Q: How does a small protein grip a surface where aromatic and aliphatic side chains lie among hydroxyls and positive charges? The target is a bacterial four helix bundle protein, and the binder is a 71-residue minibinder.

Target: MHVNKLEDLIVWQEAKKLLIDVYSLTKKFPADEKYNLVKHIKECARNIPGNIAEGFGRFHYQDSARFYRIARGSLNELKSDIYCSLDLSYIDKADFENISKQVEYVGKLLNGTVRSLNKFNTNH

Starting binder: MLTREDQMKLQLFMLIVLKSGVLTEDQLVKVTDSPEGRKAIKDFVKEIKDEDKFEEKAKNLGKKLKKRFGL

The predicted pose of the binder on its target:
């Protein structure tokens, strides 16, 4: 593992996997959602690894934590959209559970990192 | 003071110990809430030279801290 490379960052790799699965999933959605729900889902899915990458590249870990919180916000928006997609019958329960597990896993990694980074900020 | 590289290694340490399950979220927070825990992690990221063994050594430090803090 090369500690200075974004591609070696496990949480970023998991966020990219989530993005790929979400993009594939939206192919089932009705065409009239292309510029509505599908667009929003894809934007949320892209913002998660994008903000992880932004936080990883920051010089100060205070700034890193801020971007990780933004990524977590996009995770929550994606989670809401996936619940709605299930309720609208655009996806089945297996798809919902697969995406939800990935959302929870990425969220767990980000939350633990943000909380721990905050401890270093208060003691320097 | 931590360099940019050291700050990136700090973030990688936290992600590795969480991903591997060596420490839970609450356990990592408890360790980093301690000046002793923070110093151990800072010293590790400043002194580690072999990037190919970073993950292995990060897990080992996480296990050591878990025992030291009675977790």
């Amino acid at each position: 593992m090369h500690v200075n490379k974004l591609e070696d960052l496990i949480v970023w790799q998991e966020a990219k996997k989530l993005l790929i699965d979400v993009y594939s999933l939206t192919k089932k959605f009705p065409a009239d959602e292309k510029y509505n729900l599908v667009k929003h889902i894809k934007e949320c899915a892209r913002n998660i690894p994008g903000n992880i990458a932004e936080g990883f590249g920051r010089f100060h870990y205070q700034d890193s934590a801020r971007f990780y919180r933004i990524a977590r916000g996009s995770l929550n928006e994606l989670k809401s959209d996936i619940y709605c997609s299930l309720d609208l019958s655009y996806i089945d329960k297996a798809d919902f559970e697969n995406i939800s597990k990935q959302v929870e896993y990425v969220g767990k990694l980000l939350n633990g990192t943000v909380r721990s980074l905050n401890k270093f900020n208060t003691n320097h | 003071m931590l360099t940019r590289e050291d700050q990136m290694k700090l973030q990688l340490f936290m992600l590795i110990v969480l991903k591997s399950g060596v420490l839970t979220e609450d356990q990592l927070v408890k360790v980093t809430d301690s000046p002793e825990g923070r110093k151990a992690i800072k010293d590790f990221v400043k002194e580690i030279k072999d990037e190919d063994k970073f993950e292995e050594k990060a897990k080992n430090l996480g296990k050591k801290l878990k025992k030291r803090f009675g977790l």

A: It has to cover nonpolar surface while leaving polar groups a partner or access to water. The structures and binding effects here are model predictions, so experiments might show something different.

Q: Each candidate is compared with the parent sequence, the best design so far. What comes of swapping Arg38 to Leu in the binder's third helix?

A: The modelled interaction gets weaker, so Arg38 stays. Arginine rests against target Lys119 and Phe120. The leucine candidate cannot be placed reliably, which leaves the cause open.

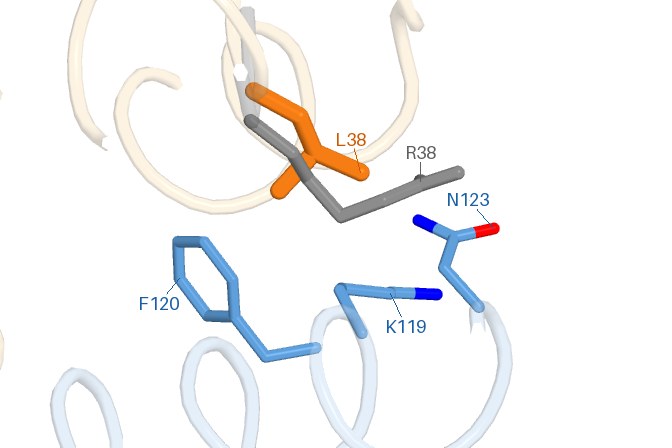
Arg38 to Leu, with the old side chain gray, the new one orange, and target Lys119, Phe120 and Asn123 blue. Only one of the repeated predictions is pictured each time, with dashes for its possible hydrogen bonds; the description keeps to bonds found in a majority of the models.

Q: And Lys19 to Ala, in the binder's first helix?

A: It is far superior by the score and becomes the parent sequence. Alanine keeps lysine's contact with target Ile10, and its backbone gains a hydrogen bond to target Tyr105. A small, uncharged side chain probably sits more easily beside that isoleucine.

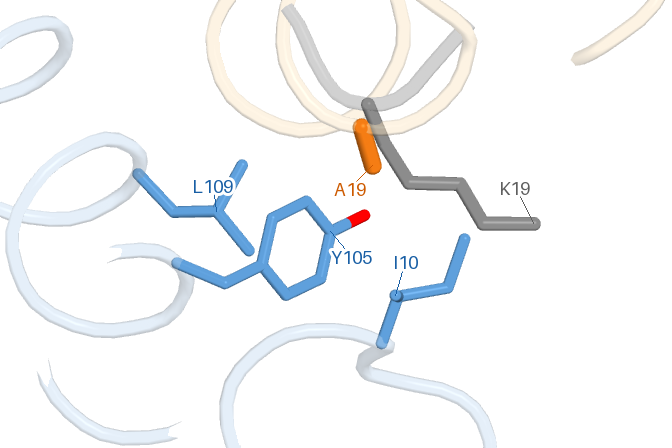
Lys19 to Ala, beside target Ile10, Tyr105 and Leu109.

Q: What about Gln11 to His, in the same helix?

A: The modelled interaction gets much weaker, and Gln11 stays. Glutamine hydrogen bonds to target Ser64 and Tyr68 and touches Leu117. Histidine keeps all but the Ser64 bond. Its rigid ring may suit this spot less well than a flexible amide.

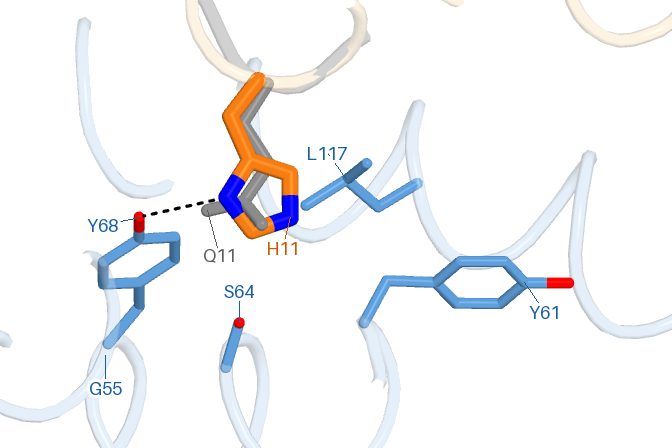
Gln11 to His, among target Ser64, Tyr68 and Leu117.

Q: Next door, how does Leu10 to Met fare?

A: It is about level by the score, so leucine remains. Methionine still meets target Tyr61 and Phe120 but loses Leu117, while binder Ile16 and Glu55 pick up target Met1. Either nonpolar side chain seems adequate against these rings.

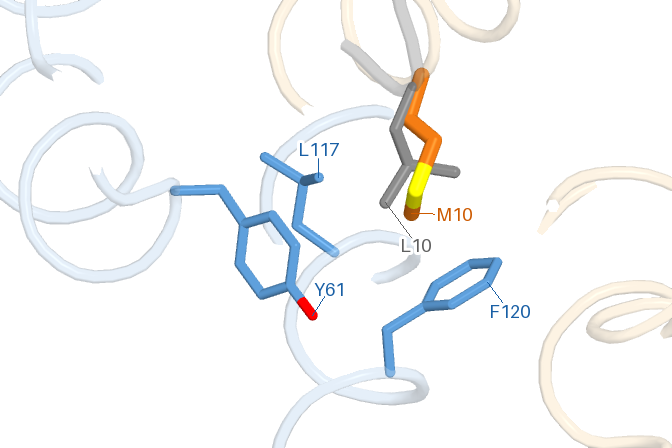
Leu10 to Met, with target Tyr61, Leu117 and Phe120.

Q: Suppose Leu28 to Met, Val29 to Thr and Thr32 to Asp in the binder's second helix join Glu51 to Arg in its fourth?

A: That candidate is far inferior by the score, and none of it is kept. In the parent sequence, Leu28 touches target Ser116, Val29 meets target Arg115, and Thr32 lies against target Ser116, Lys119 and Phe120. Glu51 contacts target Met1, His2 and Val3, hydrogen bonding to the His2 backbone. No dependable arrangement emerges after the swaps, and none can be blamed individually.

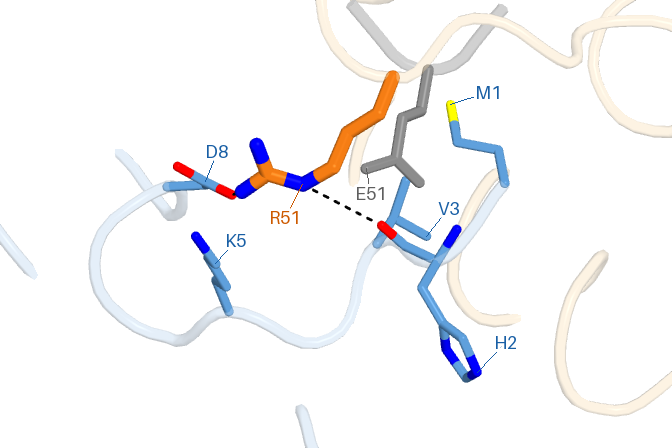
Glu51 to Arg, near target Met1, His2 and Val3.

Q: What if Asp26 to Asn removes a charge from the second helix?

A: The modelled interaction is essentially unchanged, and Asp26 stays. Its salt bridge to target Arg115 becomes a hydrogen bond, which appears to serve about as well, even though binder Leu15 loses contact with target Leu109 and binder Glu25 stops resting against Arg115.

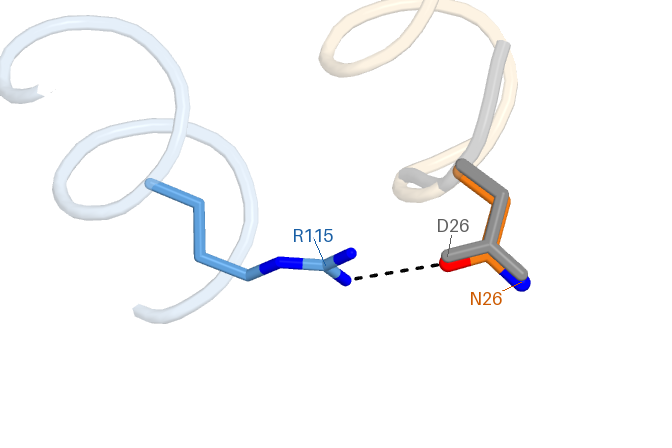
Asp26 to Asn, facing target Arg115.

Q: Back in the first helix, what does Met14 to Ser do?

A: It weakens the modelled interaction and is dropped. Methionine spans target Thr113, Ser116, Leu117 and Phe120. Serine only touches Thr113 and hydrogen bonds to Ser116, and binder Leu10 also loses Leu117. The new bond apparently cannot repay the lost nonpolar coverage.

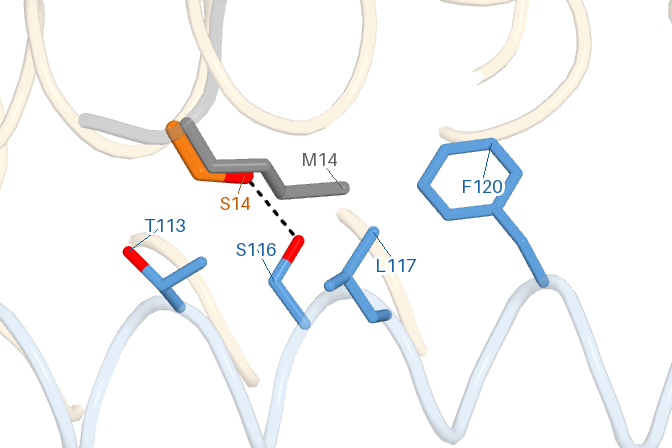
Met14 to Ser, against target Thr113, Ser116, Leu117 and Phe120.

Q: And Leu10 to Val?

A: The score hardly distinguishes them, so Leu10 stays. Like methionine, valine retains target Tyr61 and Phe120 without Leu117. Binder Gln7 loses its bond to the Tyr61 backbone, binder Met14 loses target Thr113, and binder Glu25 shifts its packing from target Arg115 to Lys108. Position 10 seems tolerant of different nonpolar shapes.

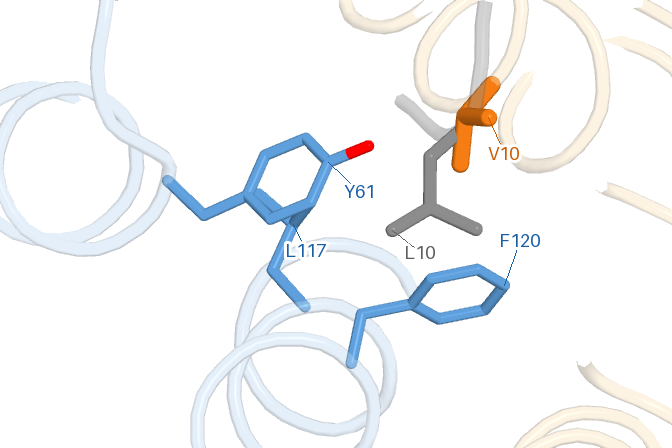
Leu10 to Val, with target Tyr61, Leu117 and Phe120.

Q: How about Leu12 to Val, also in the first helix?

A: The modelled interaction gets much stronger, and Val12 joins Ala19 in the parent sequence. Leucine touches target Val3 and Asn4, whereas valine meets target Met1, Val3 and Phe56. Binder Ile16 also gains that methionine. The shorter side chain may let these nonpolar surfaces settle together.

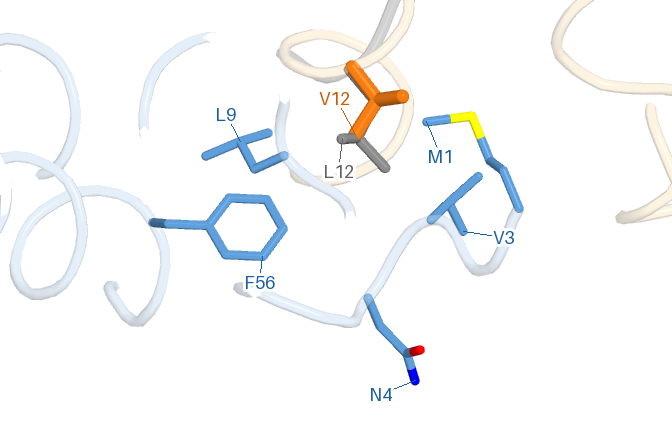
Leu12 to Val, among target Met1, Val3, Asn4 and Phe56.

Q: What follows from Glu25 to Leu, in the second helix?

A: A far inferior candidate by the score, so Glu25 stays. Leucine still lies against target Asn111, Gly112 and Arg115 but cannot form glutamate's salt bridge to Arg115. Binder Asp26 loses its bridge too, while Val12 loses target Phe56 and Met14 loses target Leu117. The negative charge probably helps position the wider interface.

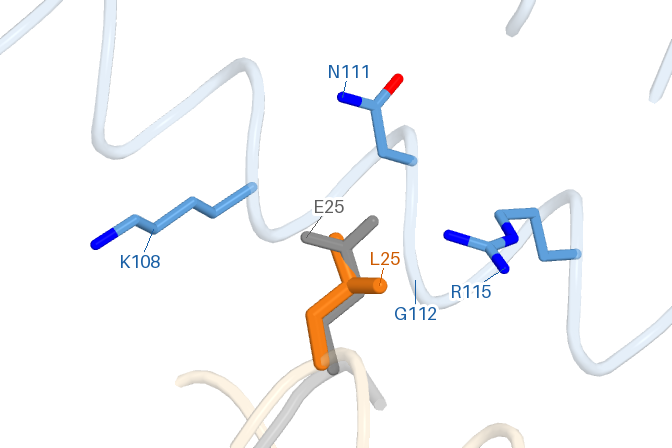
Glu25 to Leu, beside target Asn111, Gly112 and Arg115.

Q: And Lys9 to Arg, in the first helix?

A: The modelled interaction holds about steady, and the parent sequence is unchanged. Both long, positive side chains touch target Val3 and seem interchangeable there. Binder Glu51 gains contact with target His2 without evident benefit.

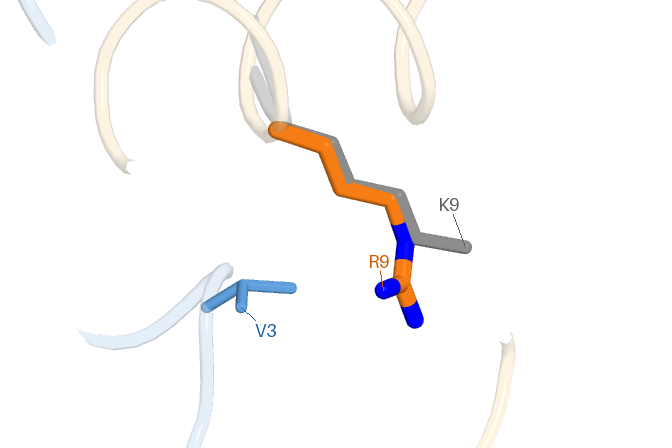
Lys9 to Arg, next to target Val3.

Q: Further along that helix, what about Leu18 to Lys?

A: By the score it is far inferior, and leucine stays. Leu18 covers target Leu109 and Gly112, which offer a charge no partner. Burying lysine there could be costly, although this candidate has no trustworthy structure to confirm it.

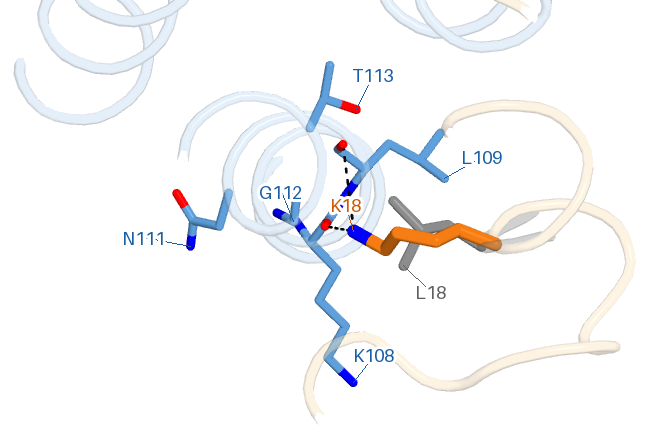
Leu18 to Lys, near target Lys108, Leu109 and Gly112.

Q: What happens when the binder combines Met1 to His, Arg4 to Val, Ala19 to Val and Phe54 to Leu?

A: The modelled interaction gets much weaker, and all are dropped. Position 1, in a loop, has no lasting target contact either way. In the first helix, Val4 keeps target Phe59 but loses arginine's hydrogen bond to the target Gly57 backbone. Val19 touches target Leu109 as well as Ile10, while binder Leu15 loses Leu109. In the fourth helix, Leu54 keeps target Val3. Crowding at position 19 is plausible, but no swap is isolated.

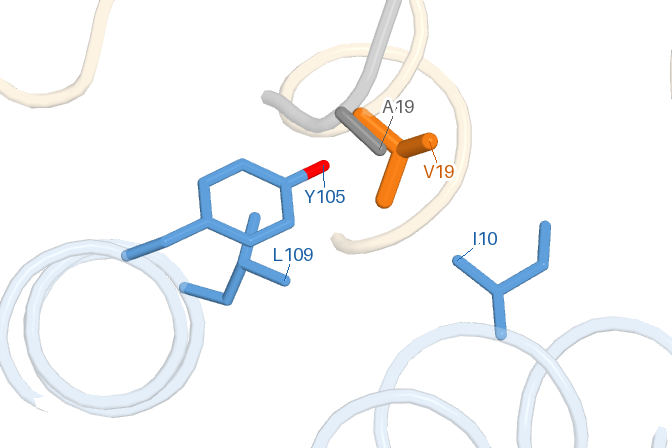
Ala19 to Val, beside target Ile10, Tyr105 and Leu109.

Q: And Arg4 to Glu, Gln11 to Asn, Asp33 to Leu and Lys42 to Arg together?

A: This set is far inferior by the score and is not kept. Glu4 retains target Phe59 without the Gly57 bond. The shorter Asn11 bonds to target Ser64 and touches Tyr68, but loses the Tyr68 bond and Leu117. Leu33, in the second helix, touches target Lys119 without aspartate's salt bridge. In the third, Lys42 rests on target Phe120, whereas arginine only grazes it and His124. Other contacts shift too, so the losses may share responsibility.

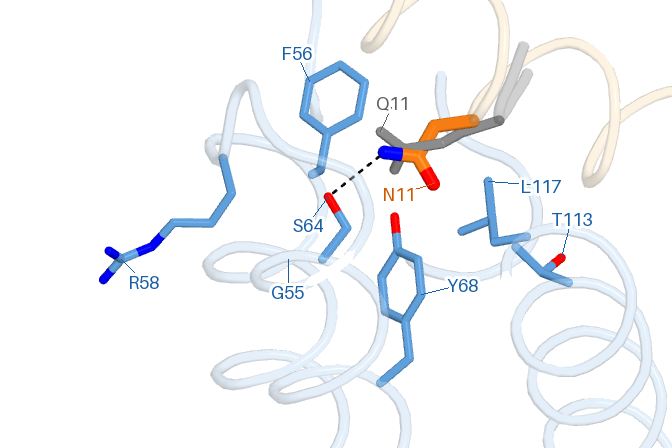
Gln11 to Asn, among target Ser64, Tyr68 and Leu117.

Q: What about Val12 to Phe, Leu15 to Trp, Asp26 to Glu and Arg38 to Lys?

A: The modelled interaction becomes much weaker, so the parent sequence stands. Phe12 adds target Asp8 and Leu9 to valine's contacts. Nearby, Trp15 keeps target Leu9 and Val11 but trades Leu109 for Tyr68 and Thr113, hydrogen bonding to the latter. Glu26 preserves the bridge to target Arg115, and Lys38 keeps target Phe120 but loses Lys119. The large rings may overfill the interface, though the contacts do not establish a cause.

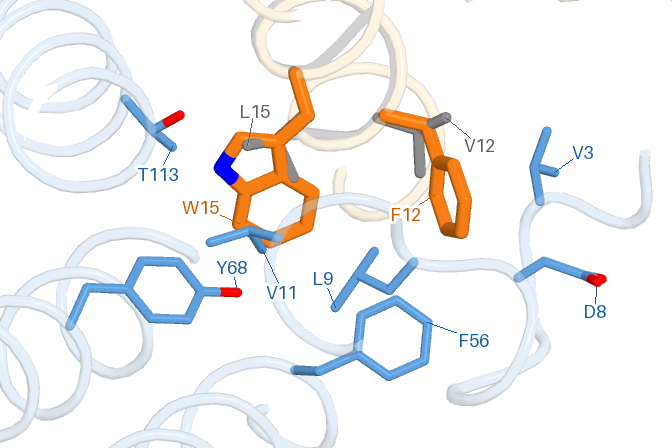
Val12 to Phe and Leu15 to Trp, with target Asp8, Leu9, Phe56, Tyr68 and Thr113.

Q: And Gln7 to Phe, Lys9 to Arg, Thr32 to Ser and Glu55 to Leu?

A: That candidate is superior by the score and becomes the parent sequence. In the first helix, Gln7 touches target Tyr61 and bonds to its backbone, whereas Phe7 spreads across target Arg58, Phe59, His60, Tyr61, Ser64 and Leu117. Arg9 and Ser32 keep their predecessors' contacts, and Leu55, in the fourth helix, gives up a faint contact with target Met1. Binder Val29 gains target Lys119, while Leu10 and Gln11 lose target Leu117. Gln11 also loses its bond to target Ser64, so that bond alone may not explain the histidine result. The broad aromatic contact is a plausible contributor, but the gain belongs to the whole set.

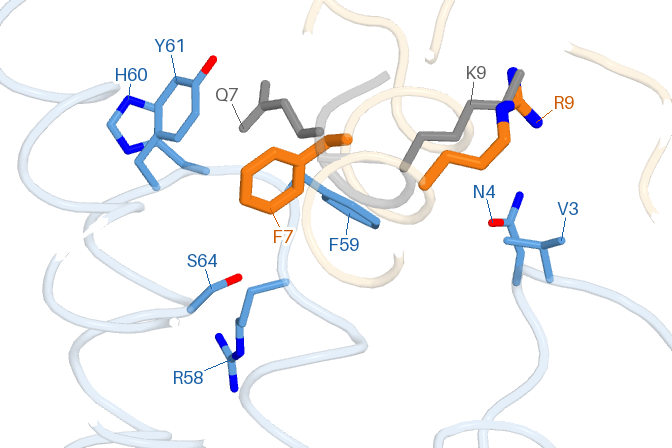
Gln7 to Phe and Lys9 to Arg, with target Val3, Phe59, His60 and Tyr61.

Q: Which design is best overall?

A: The one carrying Phe7, Arg9, Val12, Ala19, Ser32 and Leu55, whose modelled interaction is much stronger than the starting binder's.

Its sequence is: MLTREDFMRLQVFMLIVLASGVLTEDQLVKVSDSPEGRKAIKDFVKEIKDEDKFLEKAKNLGKKLKKRFGL

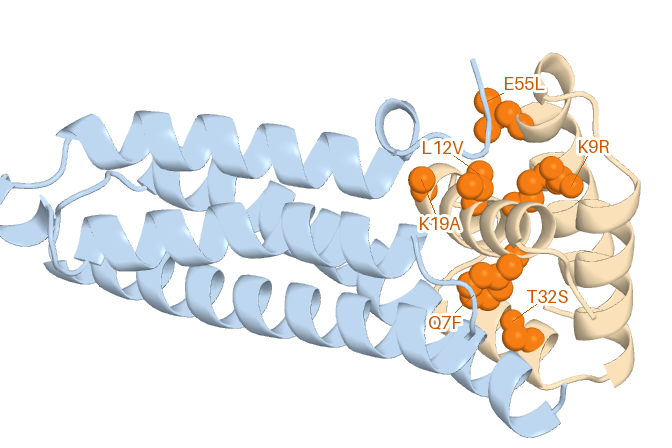
The whole final complex, with the target pale blue, the binder pale orange and side chains that differ from the start as orange spheres.

Q: What does this target want from a binder?

A: The predictions favor a largely nonpolar first helix with carefully matched sizes: compact Val12 against target Val3 and Phe56, small Ala19 beside target Ile10, long Met14 reaching target Leu117 and Phe120, and leucines at 15 and 18 over target Leu109. An aromatic ring at 7 may help, while positions 9 and 10 tolerate similar side chains.

Among polar residues, they favor Gln11 bonding to target Tyr68, Glu25 pairing with target Arg115, an acid or amide at 26, and Arg38 beside target Phe120. They disfavor lysine at 18, histidine at 11, serine at 14, and leucine at 25 or 38. Bulky rings at 12 and 15 also look risky, though that evidence comes only from combined swaps.